Q: The target is a STAS/SEC14 domain-containing protein from Oceanospirillaceae: MLHILPETAGDIIVLQATGTLTSEDYQETFIPLIEEKTAAHQKVRCLIYLDPDFKGWQAGAMWEDAKLGTRHGNDFIRLAVVGGGNWLDWAVKISAAFITGEAKHFSESQFLQALHWIDEA

The starting minibinder is: FFLFVVAGLPRASQEELYRAAEAGLSSLELARIFIRLWRREFPEFGDEMFDTFGRQLDARERRLAQ

Folding the sequences together gives this model.
């Protein structure tokens, strides 16, 4: 499930991912929010916080996430992924190849550091 | 953002990506390996989609080379 956090403002999107992400989470929450923000600001800065109870992705959500990267990769100034596992330290480099901005992984304890990094852009 | 597709790959494929990253391969090189592994494990996404990803990586390579 995706939750829009109150730090979302202006061209900054802050989301919390809990449990299992679904196609509906992308179609009903993430994509409309990106479209709203890009319409107003052209580009966005995004933080995704992976909650400790985050379990992964439904197969449809994997497809939606890939389509998001192809459709909106030029719209992201910065992408911060907070939490999850150590595999994100190296895996985020793959995301960086598909967006024009920067992508960075932060540990769960670094939420405020990630938010500051997003804000510096 | 493909991070989530990486998590869905078999462990052996994830380890291949990890070893490549540990060896110091660039984001572009890692992404090309990732697309190859993803195409192998999830062919149902279709050749057109994988070819589109390849074209995006080719365009990025050209920008980096200028």
């Amino acid at each position: 499930m995706l939750h829009i956090l109150p730090e979302t403002a202006g061209d900054i999107i802050v989301l919390q991912a809990t449990g299992t992400l679904t196609s509906e989470d992308y179609q009903e929450t993430f994509i409309p929010l990106i479209e709203e923000k890009t319409a107003a600001h052209q580009k966005v800065r995004c933080l995704i916080y992976l909650d400790p109870d985050f379990k992964g992705w439904q197969a449809g959500a994997m497809w939606e996430d890939a389509k998001l990267g192809t459709r909106h990769g030029n719209d992201f100034i910065r992408l911060a992924v907070v939490g999850g596992g150590n595999w994100l330290d190296w895996a985020v480099k793959i995301s960086a190849a598909f967006i024009t901005g920067e992508a960075k992984h932060f540990s769960e304890s670094q939420f405020l550091q990630a938010l500051h990094w997003i804000d510096e852009a | 953002f493909f991070l989530f597709v990486v998590a869905g790959l078999p462990r052996a494929s994830q380890e291949e990506l990890y070893r490549a990253a540990e060896a110091g391969l660039s984001s572009l090189e890692l992404a090309r390996i990732f697309i190859r592994l993803w195409r192998r494990e999830f062919p149902e996404f279709g050749d057109e989609m994988f070819d589109t990803f390849g074209r995006q990586l080719d365009a990025r390579e050209r920008r980096l080379a200028q």

A: All structures and effects on binding here are computational predictions, not measurements.

Q: What does the replacement Leu30Trp do in the binder's third helix?

A: It is predicted to be harmful. Leu30 rests against target Lys93, whereas the tryptophan design cannot be placed reliably, so its contacts offer no explanation. The starting design remains the parent, the best so far, on which the next replacement is made.

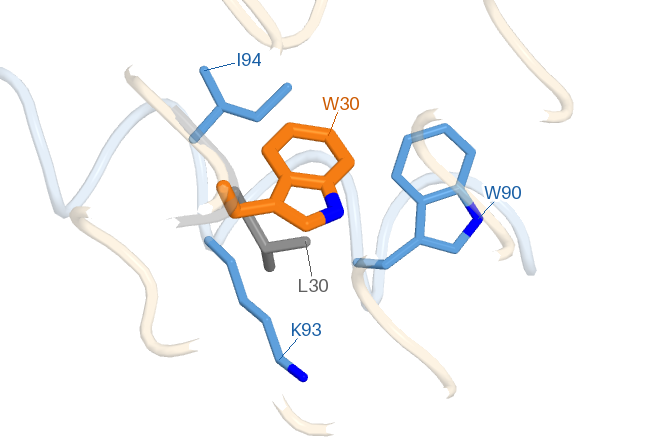
Leu30Trp is shown with the old side chain gray, the new one orange, and target Trp90, Lys93 and Ile94 blue. Dashes in these pictures mark polar contacts in a single prediction; some don't hold up in repeat predictions, and the text doesn't count them.

Q: What about Tyr18Leu in the second helix?

A: It is predicted to be harmless, with no clear gain, so the parent stays. Both side chains touch target Trp90, suggesting that this contact does not require an aromatic ring.

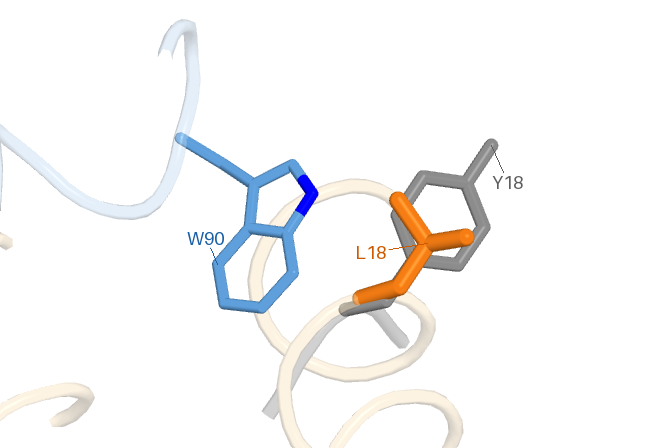
Tyr18Leu is shown beside target Trp90.

Q: How does Phe4Ala fare in the first helix?

A: This design is predicted to bind far better and becomes the parent. Phe4 meets target Tyr26, Trp57 and Asp65. Alanine trades Tyr26 for target Met62, and the backbones of binder Leu3 and Ala4 gain hydrogen bonds to Asp65. Removing the bulky ring probably lets the helix settle closer.

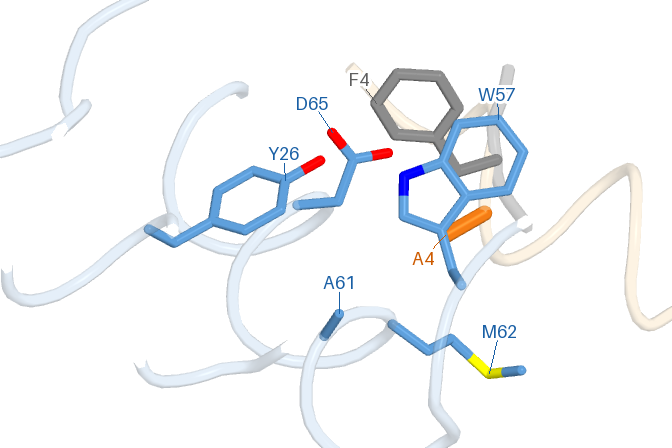
Phe4Ala is shown among target Tyr26, Trp57, Met62 and Asp65.

Q: And Ser27Val, early in the third helix?

A: It is expected to reduce affinity and is dropped. Serine hydrogen-bonds to the backbone of target Lys93, while valine only leans on Lys93 and neighboring Ala97. A branched, nonpolar side chain may be a poor match beside those polar backbone groups.

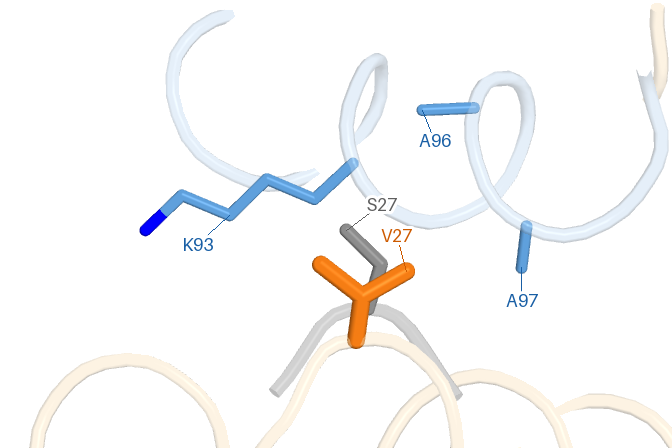
Ser27Val appears with target Lys93, Ala96 and Ala97.

Q: What happens with Phe1Met at the binder's N-terminus?

A: It is predicted to be advantageous and is carried forward. Methionine keeps contact with target Leu68, Phe76 and Ile99 and the backbone hydrogen bond to Ser95, exchanging Asp65 and Leu79 for Gly69 and Gly73. Binder Leu3 also reaches target Val81. A flexible chain may fit this largely hydrophobic pocket more easily than a rigid ring.

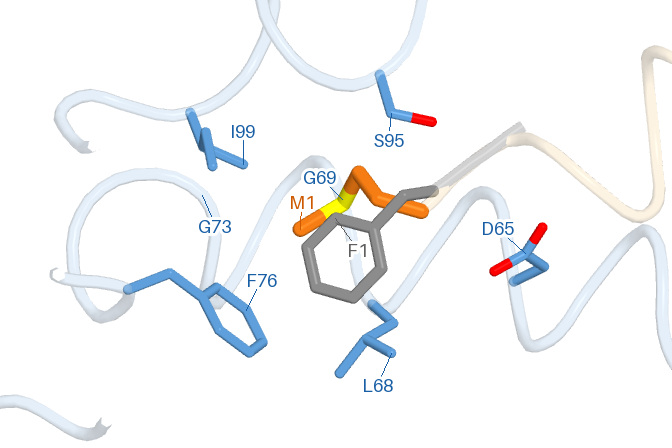
Phe1Met is shown among target Leu68, Gly69, Gly73, Phe76, Ser95 and Ile99.

Q: What does Leu30Arg do?

A: It is predicted to be very damaging, so leucine stays. Arginine still touches target Lys93, but binder Leu17 loses target Ile94 and binder Ser27 loses its hydrogen bond. A longer, positive side chain beside a lysine plausibly brings both crowding and repulsion.

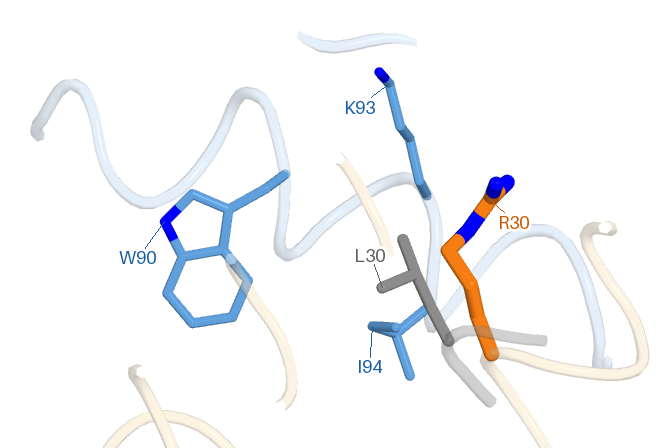
Leu30Arg appears with target Trp90, Lys93 and Ile94.

Q: How about Val5Glu/Tyr18Arg, spanning the first and second helices?

A: The pair is expected to enhance affinity and joins the parent. Glu5 keeps valine's contact with target Met62 and hydrogen-bonds to the backbone of target Ala66, although it lies near the target's likewise negative Asp65. Arg18 takes tyrosine's place against target Trp90, where a cation can pair with the aromatic ring. The backbone bonds from binder Leu3 and Ala4 to Asp65 disappear. Neither replacement can be credited alone.

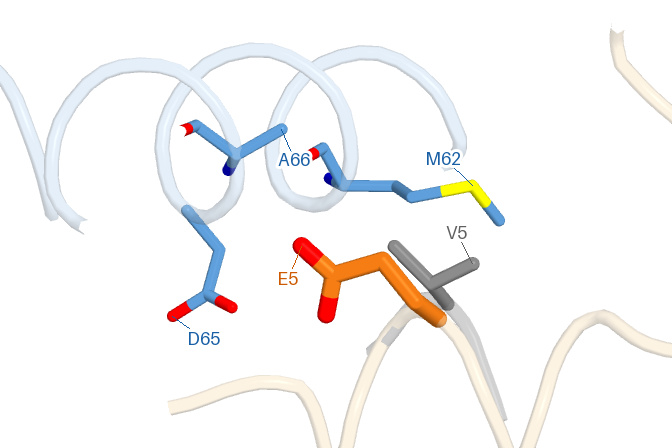
Val5Glu is shown with target Met62, Asp65 and Ala66.

Q: What comes of Ser27Glu?

A: It is predicted to be tolerated, without displacing the parent. Glutamate gives up the hydrogen bond to target Lys93 and lies against that residue and Ala96. The bond therefore seems dispensable, perhaps because a negative charge near the lysine compensates as valine cannot.

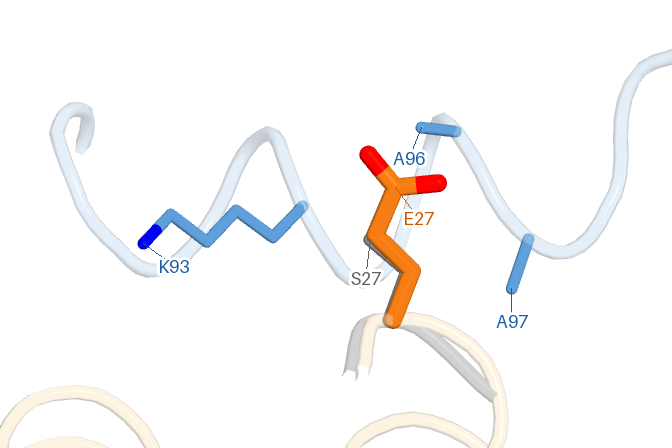
Ser27Glu appears beside target Lys93, Ala96 and Ala97.

Q: And Met1Pro?

A: This design is predicted to bind worse, so methionine remains. Proline retains the backbone hydrogen bond to target Ser95 but loses target Gly69, Phe76, Leu79 and Ile99. Its compact ring probably cannot reach into the pocket.

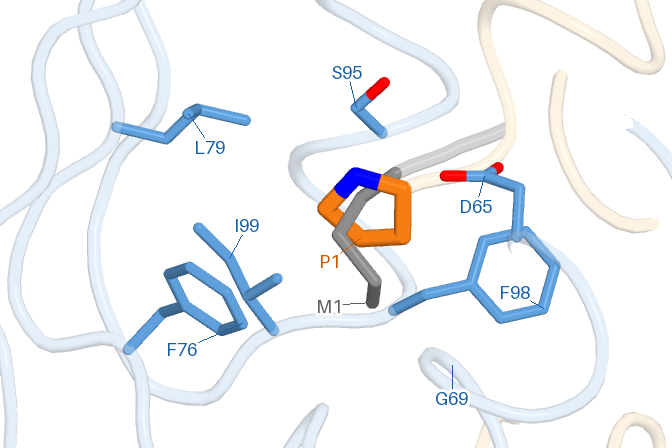
Met1Pro is shown with target Gly69, Phe76, Leu79, Ser95 and Ile99.

Q: What does Leu30Trp do in the current parent?

A: It is expected to reduce affinity sharply and is discarded. Tryptophan adds target Trp90 and Ile94 to leucine's contact with Lys93, while binder Ser27 loses its hydrogen bond. Taken with arginine, this suggests limited room, where extra contacts can mean crowding.

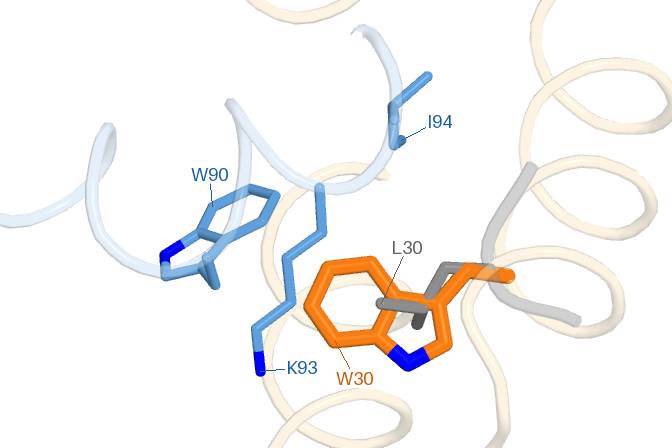
Leu30Trp appears among target Trp90, Lys93 and Ile94.

Q: How does Gln14Met/Arg18Phe fare in the second helix?

A: Together they are predicted to be harmful, and neither is kept. Gln14 only grazes target Trp90, whereas methionine meets both Trp87 and Trp90 of the target. Phe18 touches Trp90 as arginine does. These contacts do not explain the decline or show which replacement causes it.

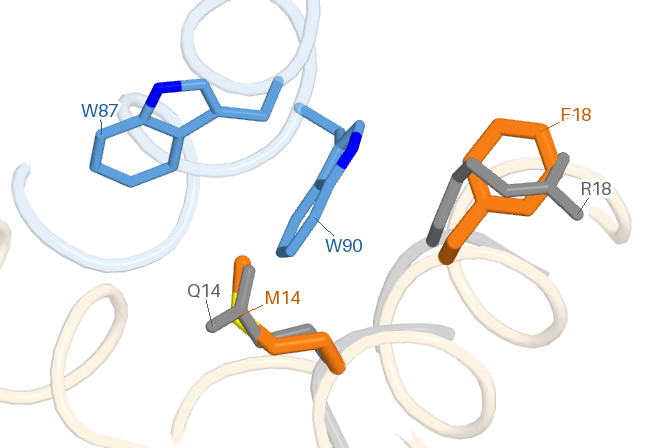
Gln14Met/Arg18Phe is shown beside target Trp87 and Trp90.

Q: What about Leu28Lys in the third helix?

A: It is predicted to be damaging, leaving the parent unchanged. Either side chain merely brushes target Ala97. Elsewhere, binder Ser27 gains Ala97 and binder Thr52 loses target Thr70, but these small shifts give no clear cause.

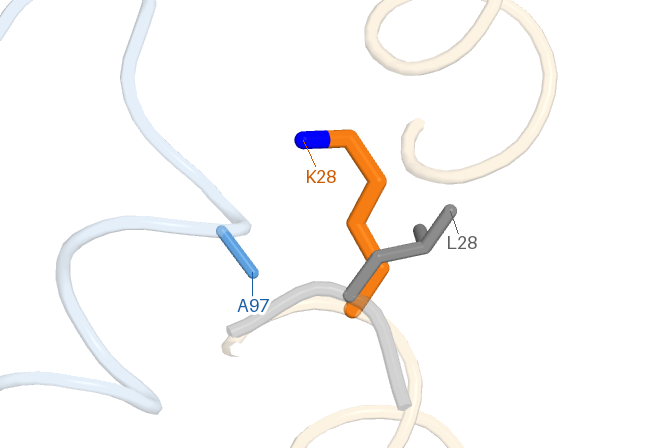
Leu28Lys appears near target Ala97.

Q: What is the effect of Glu5Leu?

A: The design is predicted to bind far worse, so glutamate stays. Leucine touches target Met62 and Ala66 but lacks glutamate's hydrogen bond to the Ala66 backbone. The nearby like charge at target Asp65 is no longer an issue, and binder Leu3 and Ala4 regain their bonds to it, so the contacts leave the large drop unexplained.

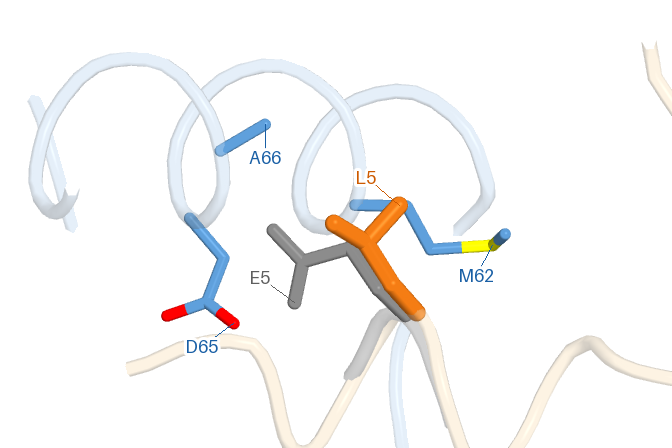
Glu5Leu is shown with target Met62, Asp65 and Ala66.

Q: And Leu57Tyr, in the fourth helix?

A: It is predicted to be very harmful and is set aside. Leucine nestles against target Ala97 and Phe98, while tyrosine scarcely reaches Ala97. Binder Trp38 and Phe45 also lose target Ala66, and Phe45 loses target Met62. The larger, polar ring may fail to fit and shift the bundle.

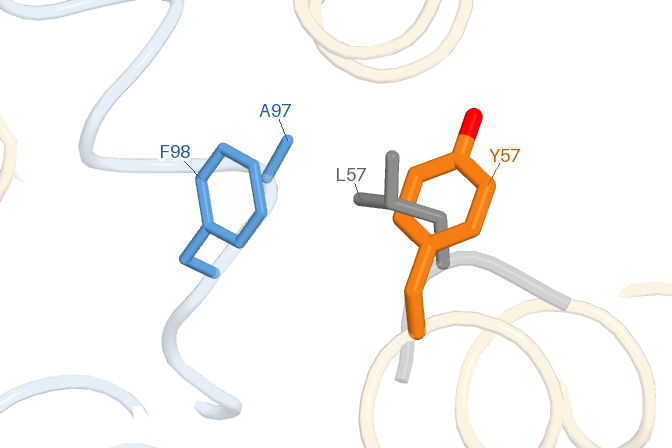
Leu57Tyr appears beside target Ala97 and Phe98.

Q: What does Phe53Ala do in the same helix?

A: It is predicted to be helpful and enters the parent. Phenylalanine covers target Ala66, Gly69, Thr70 and Phe98, whereas alanine only skims the last two. Binder Phe2, however, picks up Ala66, Gly69 and Thr70, suggesting that the binder's rings compete for one patch.

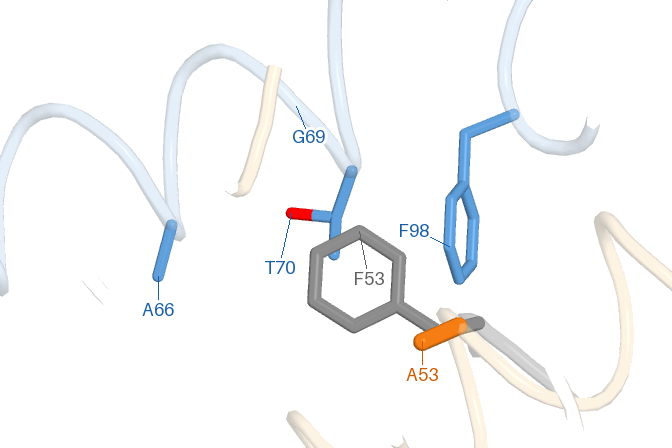
Phe53Ala is shown among target Ala66, Gly69, Thr70 and Phe98.

Q: How about Gln56Arg, a turn further along?

A: Affinity is expected to stay about the same, and glutamine is retained. Both residues touch target Thr70 and hydrogen-bond to the backbone of target Phe98. Arginine swaps a bond to the target's Gly69 backbone for one to its Asn74, apparently an even trade.

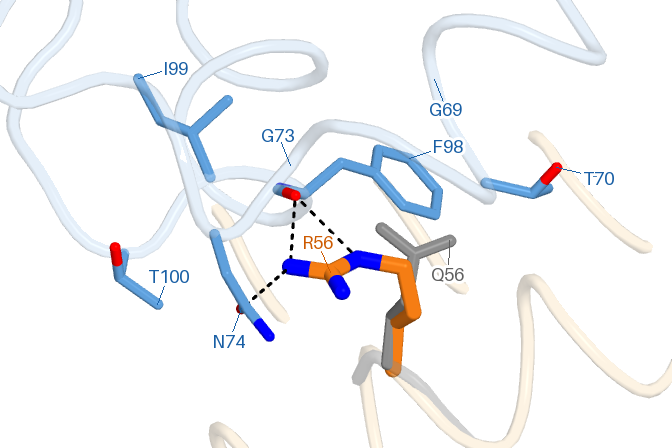
Gln56Arg appears with target Gly69, Thr70, Gly73, Asn74 and Phe98.

Q: What happens with Glu5Val, which restores the starting residue?

A: It is predicted to be harmless, though the parent keeps glutamate. Valine touches only target Met62, losing the bond to target Ala66, while binder Leu3 and Ala4 recover their backbone bonds to target Asp65. These arrangements may balance out. That hints that Arg18 matters in the earlier pair, although the parent has since changed.

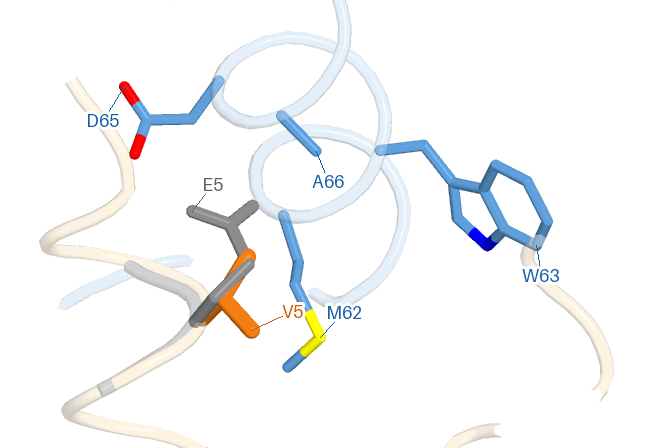
Glu5Val is shown with target Met62, Trp63, Asp65 and Ala66.

Q: And Leu3Trp/Glu5His in the first helix?

A: This design is predicted to bind far worse and is not kept. Leu3 sits among target Trp57, Val81, Leu88, Ala91 and Val92. Tryptophan loses the last two, reaching target Ile48, Leu79 and Trp87 and hydrogen-bonding to Ser95. His5 bonds to the target backbone at Met62 instead of Ala66. Binder Ala4 and Ala7 lose contacts, so tryptophan may be displacing the helix, but the replacements cannot be judged separately.

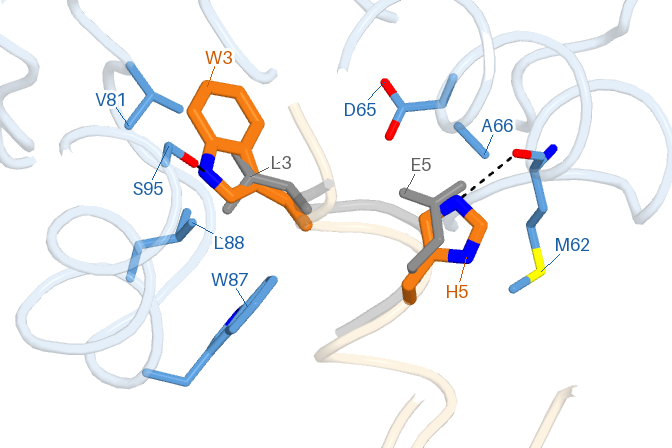
Leu3Trp/Glu5His appears among target Met62, Ala66, Val81, Trp87, Leu88 and Ser95.

Q: Which design is best overall?

A: Phe1Met/Phe4Ala/Val5Glu/Tyr18Arg/Phe53Ala is predicted to bind far better than the start, with a confidently modelled interface. Its sequence is: MFLAEVAGLPRASQEELRRAAEAGLSSLELARIFIRLWRREFPEFGDEMFDTAGRQLDARERRLAQ

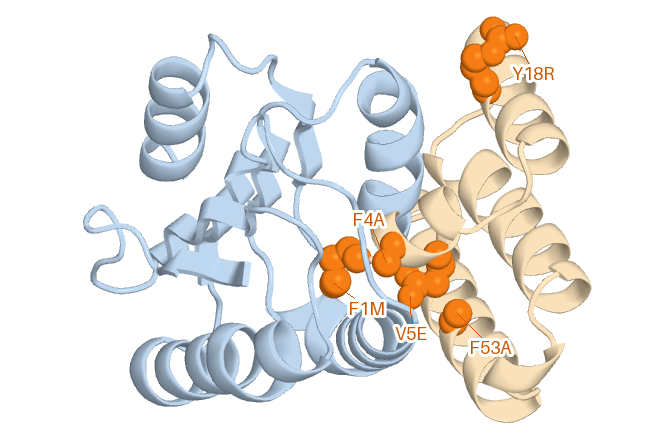
The whole complex shows the target in pale blue and the binder in pale orange, with side chains that differ from the start as orange spheres.

Q: What does this target want from a binder?

A: The predictions favor a hydrophobic N-terminus of well-matched size: flexible Met1 by target Phe76 and Ile99, Phe2 across target Ala66 and Phe98, and Leu3 by target Trp57 and Leu88. They favor alanine over phenylalanine at binder positions 4 and 53, and leucine at 30 and 57, facing target Lys93 and Phe98 respectively. Arg18 against target Trp90 works with either glutamate or valine at binder position 5. Polar residues suit positions 27 and 56.

The predictions argue against proline at binder position 1, leucine at 5, valine at 27, lysine at 28, tryptophan or arginine at 30 and tyrosine at 57, as well as the pairs Gln14Met/Arg18Phe and Leu3Trp/Glu5His. Although much of this surface is hydrophobic, they favor side chains that fit over added bulk.